Our target is NADH-quinone oxidoreductase subunit C from a Chloroflexota bacterium: MIPETLIVEKGVSAGDQWVTVEAGNIRQALSGLKNDGYTLLVFLTCVDHLVDSSRQWPARYEVLYQLRKLETREQIRVRAFIDGDPPRIDSMHDLFGPANWEERETYDMFGIVFNNHPELTRILMPDDWVGYPLRRDYPVGGEPVEFSEEHEMWQTPPEKA

Our starting binder is a nanobody of 116 residues: QVQLQESGGGLVQAGGSLRLSCAASGNISGIKMMGWYRQAPGKEREFVAGIVYGVTMYADSVKGRFTISRDNAKNTVYLQMNSLKPEDTAVYYCAAKTSRNYESYWGQGTQVTVSS

A model of the two together, with the target as the first chain:
Amino acid sequence: MIPETLIVEKGVSAGDQWVTVEAGNIRQALSGLKNDGYTLLVFLTCVDHLVDSSRQWPARYEVLYQLRKLETREQIRVRAFIDGDPPRIDSMHDLFGPANWEERETYDMFGIVFNNHPELTRILMPDDWVGYPLRRDYPVGGEPVEFSEEHEMWQTPPEKA
Amino acid sequence: QVQLQESGGGLVQAGGSLRLSCAASGNISGIKMMGWYRQAPGKEREFVAGIVYGVTMYADSVKGRFTISRDNAKNTVYLQMNSLKPEDTAVYYCAAKTSRNYESYWGQGTQVTVSS
Repeated sequence: MIPETLIVEKGVSAGDQWVTVEAGNIRQALSGLKNDGYTLLVFLTCVDHLVDSSRQWPARYEVLYQLRKLETREQIRVRAFIDGDPPRIDSMHDLFGPANWEERETYDMFGIVFNNHPELTRILMPDDWVGYPLRRDYPVGGEPVEFSEEHEMWQTPPEKA
Repeated sequence: QVQLQESGGGLVQAGGSLRLSCAASGNISGIKMMGWYRQAPGKEREFVAGIVYGVTMYADSVKGRFTISRDNAKNTVYLQMNSLKPEDTAVYYCAAKTSRNYESYWGQGTQVTVSS
């Protein structure tokens, strides 16, 4: 279970429960959920909220953890908002097997540093590539790139498994 | 697991154009990156162009001359190479990476030769 004192905000969106926790509490929150039976990390990803001045976000980067109980299939989304240069959050590689690789991808795409990750190096981009292609300010031919569901066409559709 | 098949290489005069194709087959769900590398004789393999999450990227040496694109219905990526130079002579390899284990998959390579 997740202690109520760690919850900054909670709700339900499209039938999916979600909670926001402070980034410094992420390990305690996810450990509690894992102990409550949320043992499957469905996905780990990031949203860059840069340039959305029409909406007030708690920080530029939102790190998202989707967890599922195997027995009941109940799901919860955990959100943590981070800033910084570089933005940092603790690694969960030791709590969830998939986190090792998904943290590397999130680092590779957004430049989020996962503290204590055993090998936080690029995994999709060339090793010596400069820049983070999913950041909203990434210079792609001088033209902004729209990040939409079409950008994820080749990703595994994990929800169907 | 993922099989990549290149086509479209050949011999072309400087200033000419070629279009390379790479068709992906096998367990292609979860491909996160596809792109092109090249290796000239005596040189290390170098990145040419790639697509990740719909974002296109180019090595500086080809920017403005080469265009990468994809056809999702055919699970195919293309490399349109314009204004070819003798320095573009190399074996061109298609590459892919998946979400499951992030291994790199490579095609057999296709020779591109640009004569002056």

The site on the target combines a helical stretch, including Trp101, Glu105 and Met109, with loops that carry Ile123, Leu124, Met125, Trp129 and Tyr138. Numbering runs sequentially along each chain, without an antibody scheme. Every structure and binding effect here is inferred by computation, and none is measured. We compare each candidate with the template, the best design so far.

We begin with V52A and Y58W in CDR2. Val52 rests against the target's Met109, while Tyr58 grazes its Trp129. Scored against the target, this variant shows a large predicted loss in affinity. No reliable pose emerges, so we can only guess whether the smaller alanine or the bulkier tryptophan is responsible.

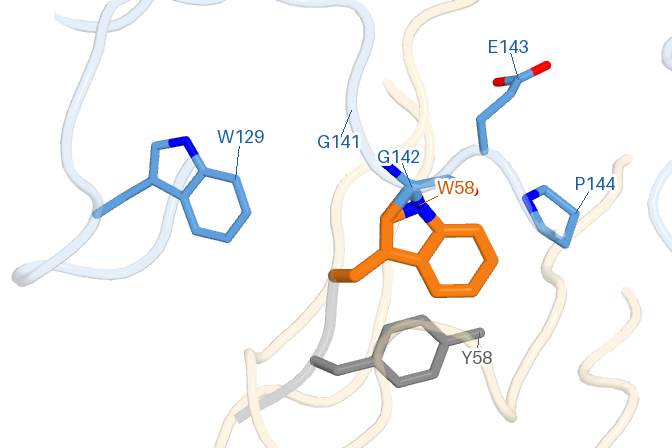
Y58W near target Trp129, with the old side chain gray, the new one orange and target residues blue. Each close-up shows one of several predicted models, with close polar atoms joined by dashes; the text follows the consensus of the predictions, so the two can differ.

Next come G30D and Y53D. Gly30 has no steady partner, but Tyr53 hydrogen-bonds to the target's Glu105 and lies against its Met109 and Leu134. When you put these into the binder, predicted affinity falls sharply. The nanobody cannot be placed with confidence. Plausibly, aspartate gives up the ring's packing and repels the target's glutamate.

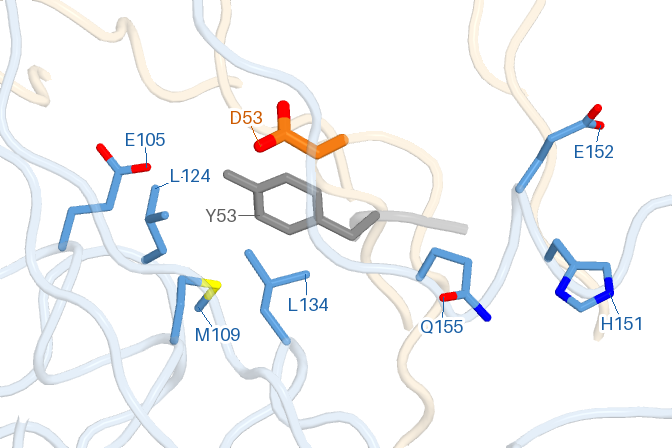
Y53D beside target Glu105, Met109 and Leu134.

Now take I31K and R100I. Ile31, in CDR1, brushes the target's Trp154, and Arg100, in CDR3, makes no lasting contact. We score the variant, and the computed verdict is detrimental. Neither new residue holds on to the target, and the pose shifts; the contacts do not explain the loss.

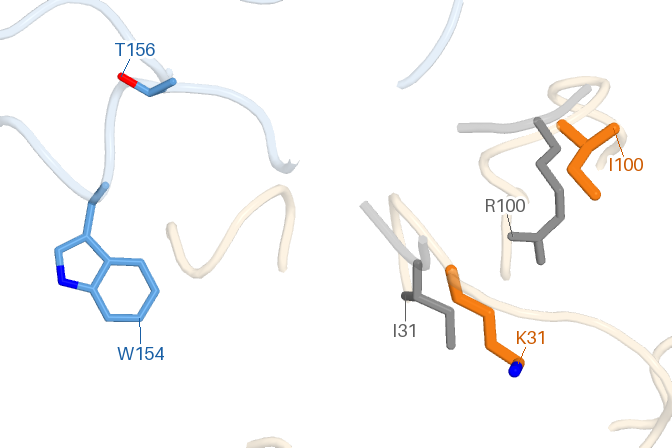
I31K and R100I, with target Trp154 and Thr156.

Y53N and G54E replace the tyrosine bonded to target Glu105 and a neighboring glycine with no steady contact. Against the target, the result is a large loss in modelled affinity. The binder moves, and although its Tyr102 gains a hydrogen bond to target Asn100, Asn53 only skims target Leu134. Asparagine is probably too short to stand in for the ring.

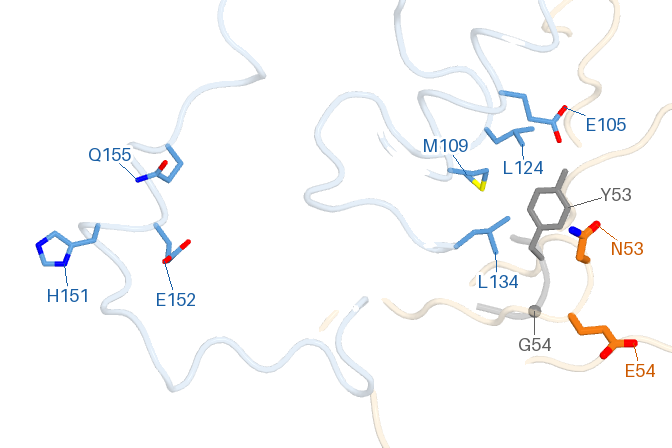
Y53N and G54E near target Glu105, Met109 and Leu134.

In CDR3, consider K97F and Y102W. Lys97 hydrogen-bonds to the backbone of target Ile123, while Tyr102 contacts the target's Trp101, Ile123 and Leu124 and bonds to its Glu105. Put both in, and expected affinity drops steeply. There is no dependable pose to inspect, though the bulkier rings may crowd this patch.

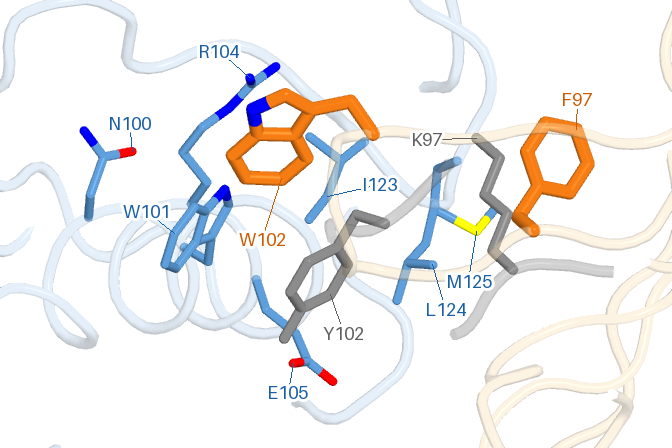
K97F and Y102W around target Trp101, Ile123 and Leu124.

Another candidate pairs Y53N with S99M. Tyr53 spans the target's Glu105, Met109 and Leu134, whereas Ser99 in CDR3 has no regular partner. The predicted verdict is strongly detrimental. No convincing complex forms in the model, and losing the tyrosine is the likelier cause, although this pair cannot isolate it.

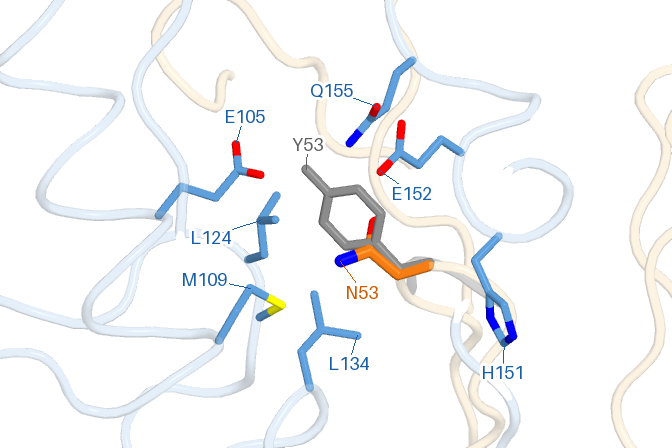
Y53N laid onto the earlier design's pose, near target Glu105, Met109 and Leu134.

What about M34L and T56H? Met34 in CDR1 leans on the target's Trp154, and Thr56 in CDR2 just reaches its Val140. This variant shows essentially no change in predicted affinity. The pose shifts and His56 has no steady contact, but Leu34 still meets the tryptophan, suggesting that either hydrophobic side chain serves. The starting design remains our template.

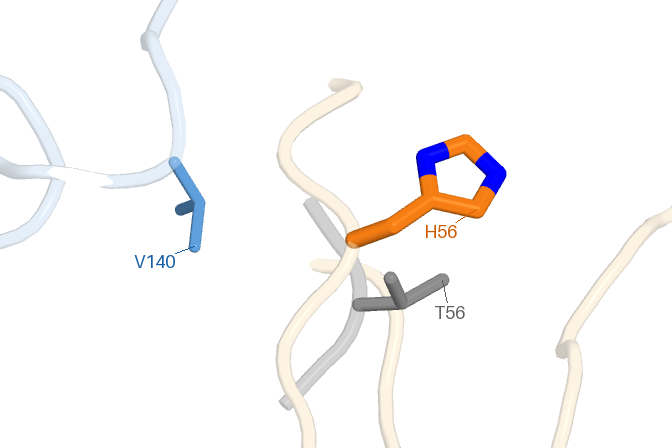
T56H beside target Val140.

Now we try V55I and Y102F. Val55 in CDR2 sits against target Pro133 and Tyr138, and Tyr102 offers its hydroxyl to target Glu105. With these in the binder, predicted affinity rises, and this becomes the template.

In a shifted pose, Phe102 nestles among the target's Asn100, Trp101, Arg104 and Ile123, while Ile55 grazes its Leu134. The binder's Ser99 now meets target Glu105, which Lys32 stops packing against, and Arg100 meets target Trp101. Removing the hydroxyl may let the ring settle more comfortably, though either substitution could contribute.

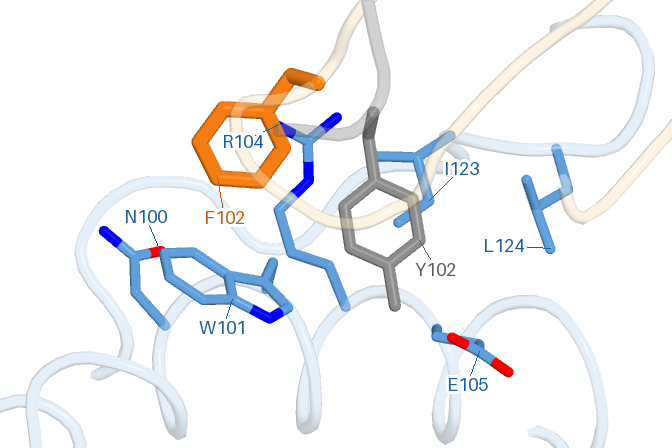
Y102F among target Asn100, Trp101, Arg104 and Ile123.

On that template we make I51F and K97V. Ile51 in CDR2 touches the target's Trp154, and Lys97 lies along its Leu124. The computed verdict is detrimental. Phe51 adds target Val145, Val97 keeps the leucine contact, and CDR1 reaches target Gln155. But the binder moves and its Ser99 loses both packing and a hydrogen bond to target Glu105, which may outweigh those additions.

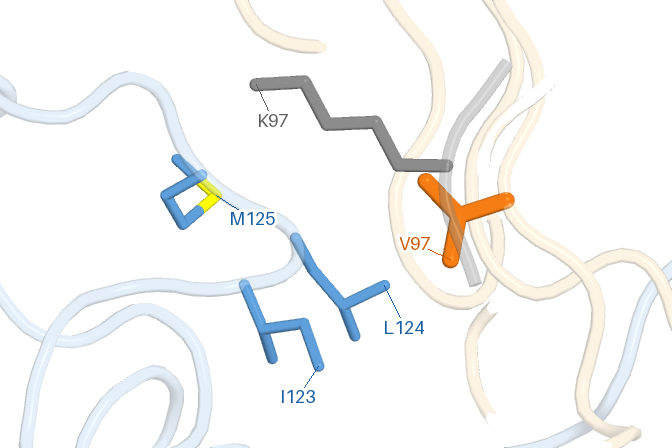
K97V beside target Ile123, Leu124 and Met125.

Y53V and S99D change two residues that both hydrogen-bond to the target's Glu105. Scored against the target, they give a large predicted loss in affinity. Val53 retains only target Leu134, Asp99 finds no stable contact, and the pose shifts. Removing the glutamate's partners while bringing a like charge nearby probably accounts for it.

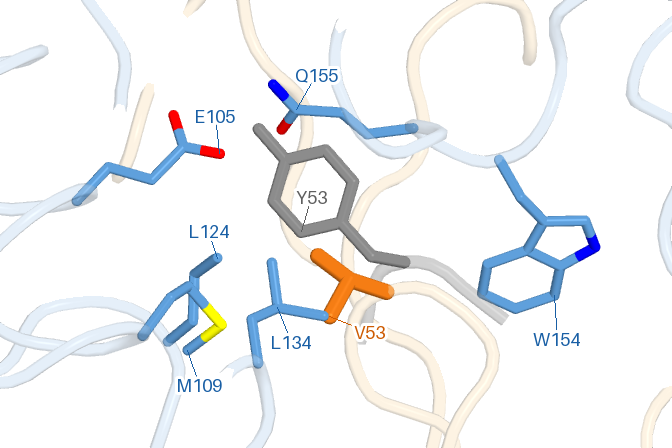
Y53V near target Glu105, Met109 and Leu134.

Then come M57V and N101G. Met57 in CDR2 covers the target's Met125, Trp129 and Pro133, while Asn101 in CDR3 lightly touches target Trp101. When you introduce them, modelled affinity rises, and both are carried forward. Val57 keeps target Met125 and Trp129 and trades Pro133 for Tyr138; Gly101 has no steady contact. Compact valine may fit this hydrophobic patch better, or glycine may ease the turn of CDR3.

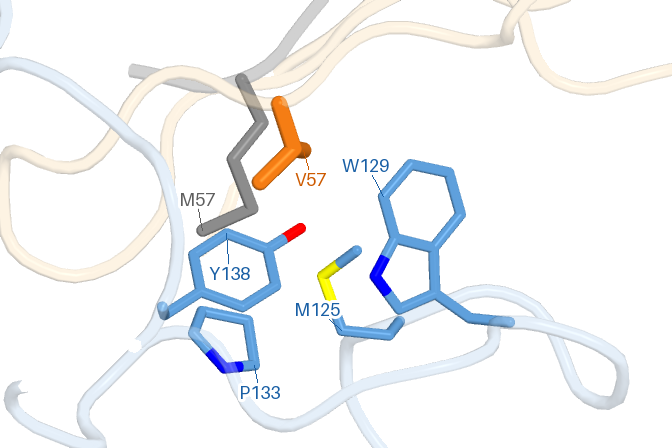
M57V among target Met125, Trp129, Pro133 and Tyr138.

We turn to V52T and Y53D. Val52 now contacts the target's Met109, Leu124 and Pro133, and Tyr53 still bonds to its Glu105. The prediction comes back heavily detrimental, with no trustworthy pose. Both substitutions bring polar groups toward a largely hydrophobic surface, where burying them would probably be costly.

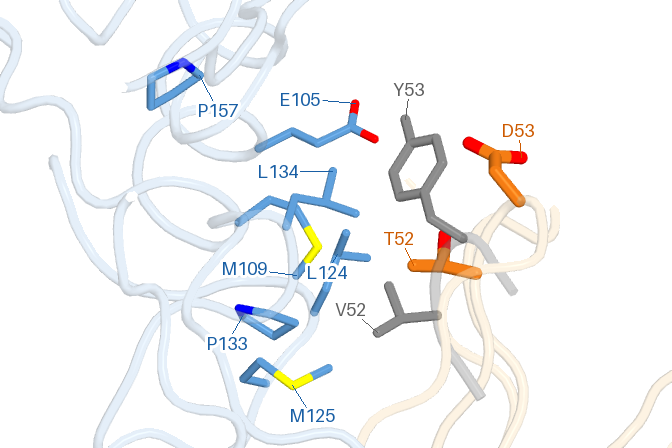
V52T and Y53D near target Glu105, Met109, Leu124 and Pro133.

Take R100S with F102Y. Both old residues rest on the target's Trp101, and Phe102 also meets its Asn100, Arg104 and Ile123. This variant registers a loss in computed affinity. Tyr102 hydrogen-bonds to target Asn100, and Thr56 to the backbone of target Gly141, but Ser100 scarcely reaches the tryptophan. The new bonds apparently do not repay the lost arginine packing or the cost of accommodating a hydroxyl.

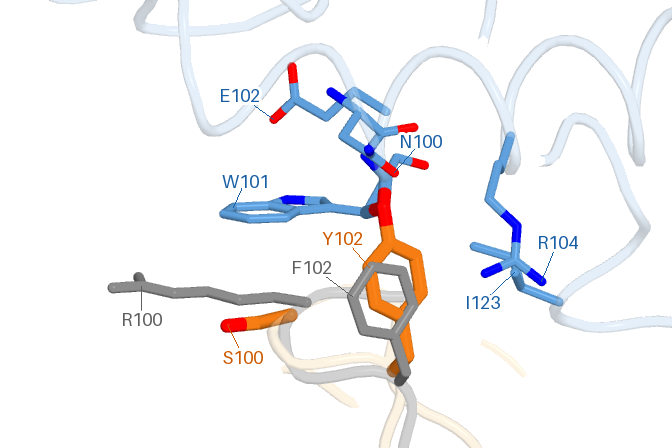
R100S and F102Y around target Asn100, Trp101 and Arg104.

Next are M33F in CDR1 and T98E in CDR3. Met33 lies against the target's Leu124, and Thr98 brushes its Ile123 and Leu124. Put these in, and predicted affinity rises, giving us a new template.

Phe33 keeps the leucine contact, and Glu98 only grazes it. As the pose adjusts, the binder's Lys97 bonds to the backbone of target Leu124 and Val52 gains target Met125. Some contacts go, including the salt bridge from Lys32 to target Glu105. Closer seating on the target's loop may explain the gain, but we cannot credit either substitution alone.

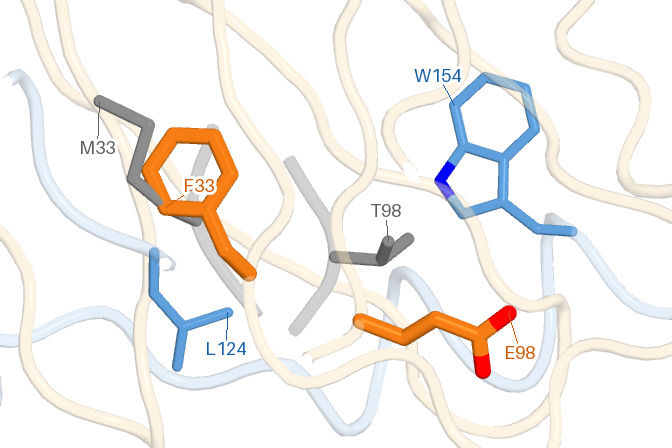
M33F and T98E, with target Leu124 and Trp154.

Now consider S99F and F102Y. Ser99 touches target Trp101 and bonds to target Glu105, while Phe102 occupies the patch by target Arg104. The modelled verdict is strongly detrimental. The binder shifts, and Tyr102 hydrogen-bonds to the target's Trp101 and Arg104. Phe99 lies against the glutamate without bonding to it, which probably leaves that charge poorly satisfied.

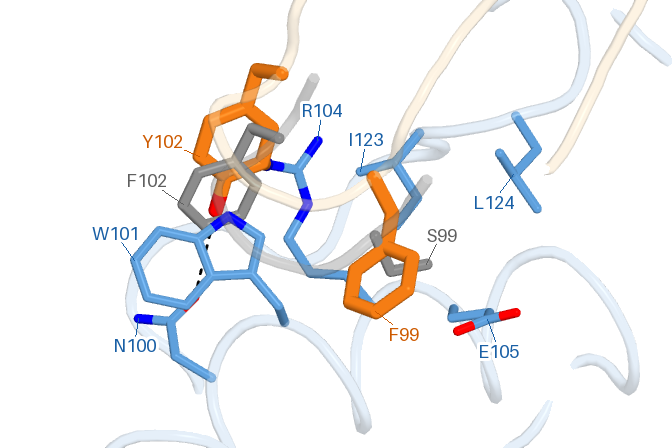
S99F and F102Y among target Trp101, Arg104, Glu105 and Ile123.

With Y53G and F102I, we replace the ring beside target Glu105 and Met109 and the ring beside target Trp101 and Arg104. Against the target, we get a loss in predicted affinity. Gly53 makes only glancing contacts, and Ile102 keeps just target Ile123. Lost aromatic packing is the likely cause, perhaps cushioned as the shifted binder regains its Lys32 salt bridge.

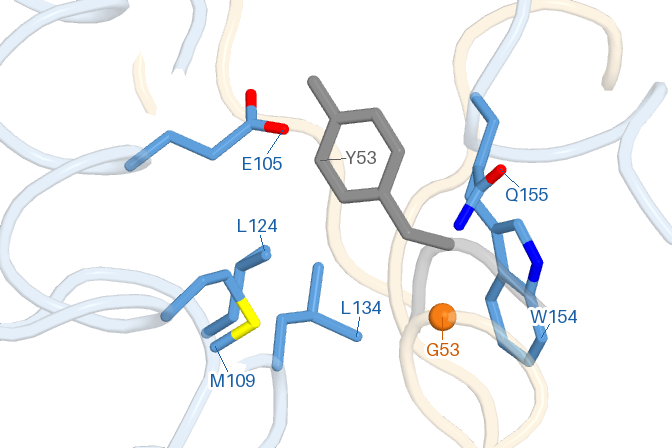
Y53G near target Glu105, Met109 and Leu134.

Y58K and S99I alter a tyrosine that skims target Trp129 and the serine bonded to target Glu105. When you put them into the binder, expected affinity falls. Lys58 stays peripheral, while Ile99 touches more of the target but loses the hydrogen bond. Its bulk may be what displaces CDR2, where Val52 leaves target Leu124 and Met125, and Ile55 leaves target Tyr138.

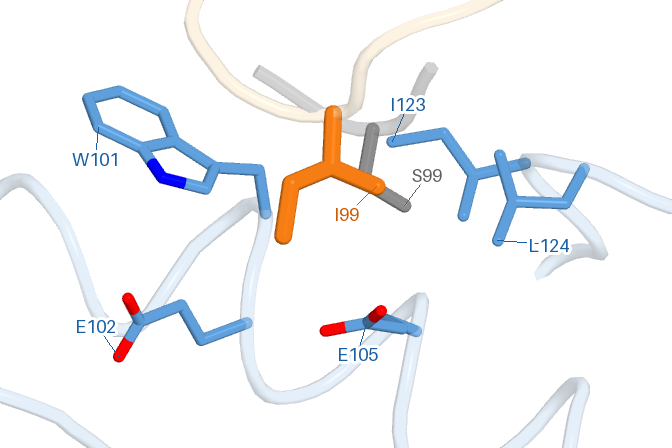
S99I among target Trp101, Glu105, Ile123 and Leu124.

The best design therefore carries M33F, V55I, M57V, T98E, N101G and Y102F. It has a confidently modelled interface and is predicted to bind far better than the start.

Here is its sequence: QVQLQESGGGLVQAGGSLRLSCAASGNISGIKFMGWYRQAPGKEREFVAGIVYGITVYADSVKGRFTISRDNAKNTVYLQMNSLKPEDTAVYYCAAKESRGFESYWGQGTQVTVSS

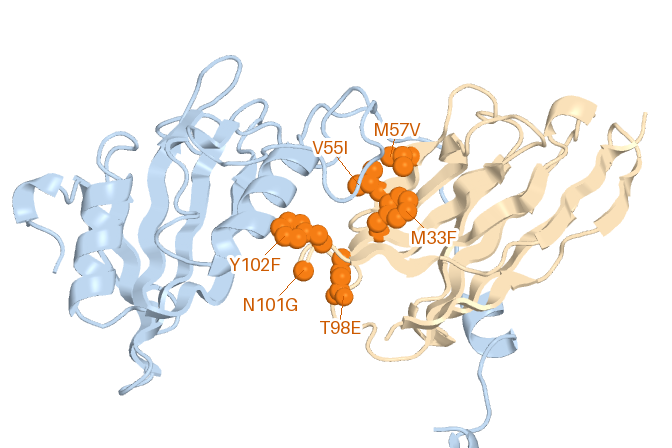
The final complex, with the target pale blue, the binder pale orange and side chains that differ from the start as orange spheres.

So what does this target want? Since substitutions come in pairs, each preference is an inference. The predictions favor Tyr53 and a small Ser99 on the binder, both hydrogen-bonding to target Glu105, along with Phe102 and Arg100 against target Trp101. They favor hydrophobic side chains at binder positions 33, 47, 52, 55 and 57, covering the target's loops from Leu124 to Tyr138, and a long Lys97 that reaches the target's backbone.

They argue against replacing Tyr53, placing bulk or negative charge at position 99, and making Val52 smaller or more polar. Above all, they favor keeping the target's Glu105 hydrogen-bonded and its hydrophobic surroundings covered over collecting extra contacts elsewhere.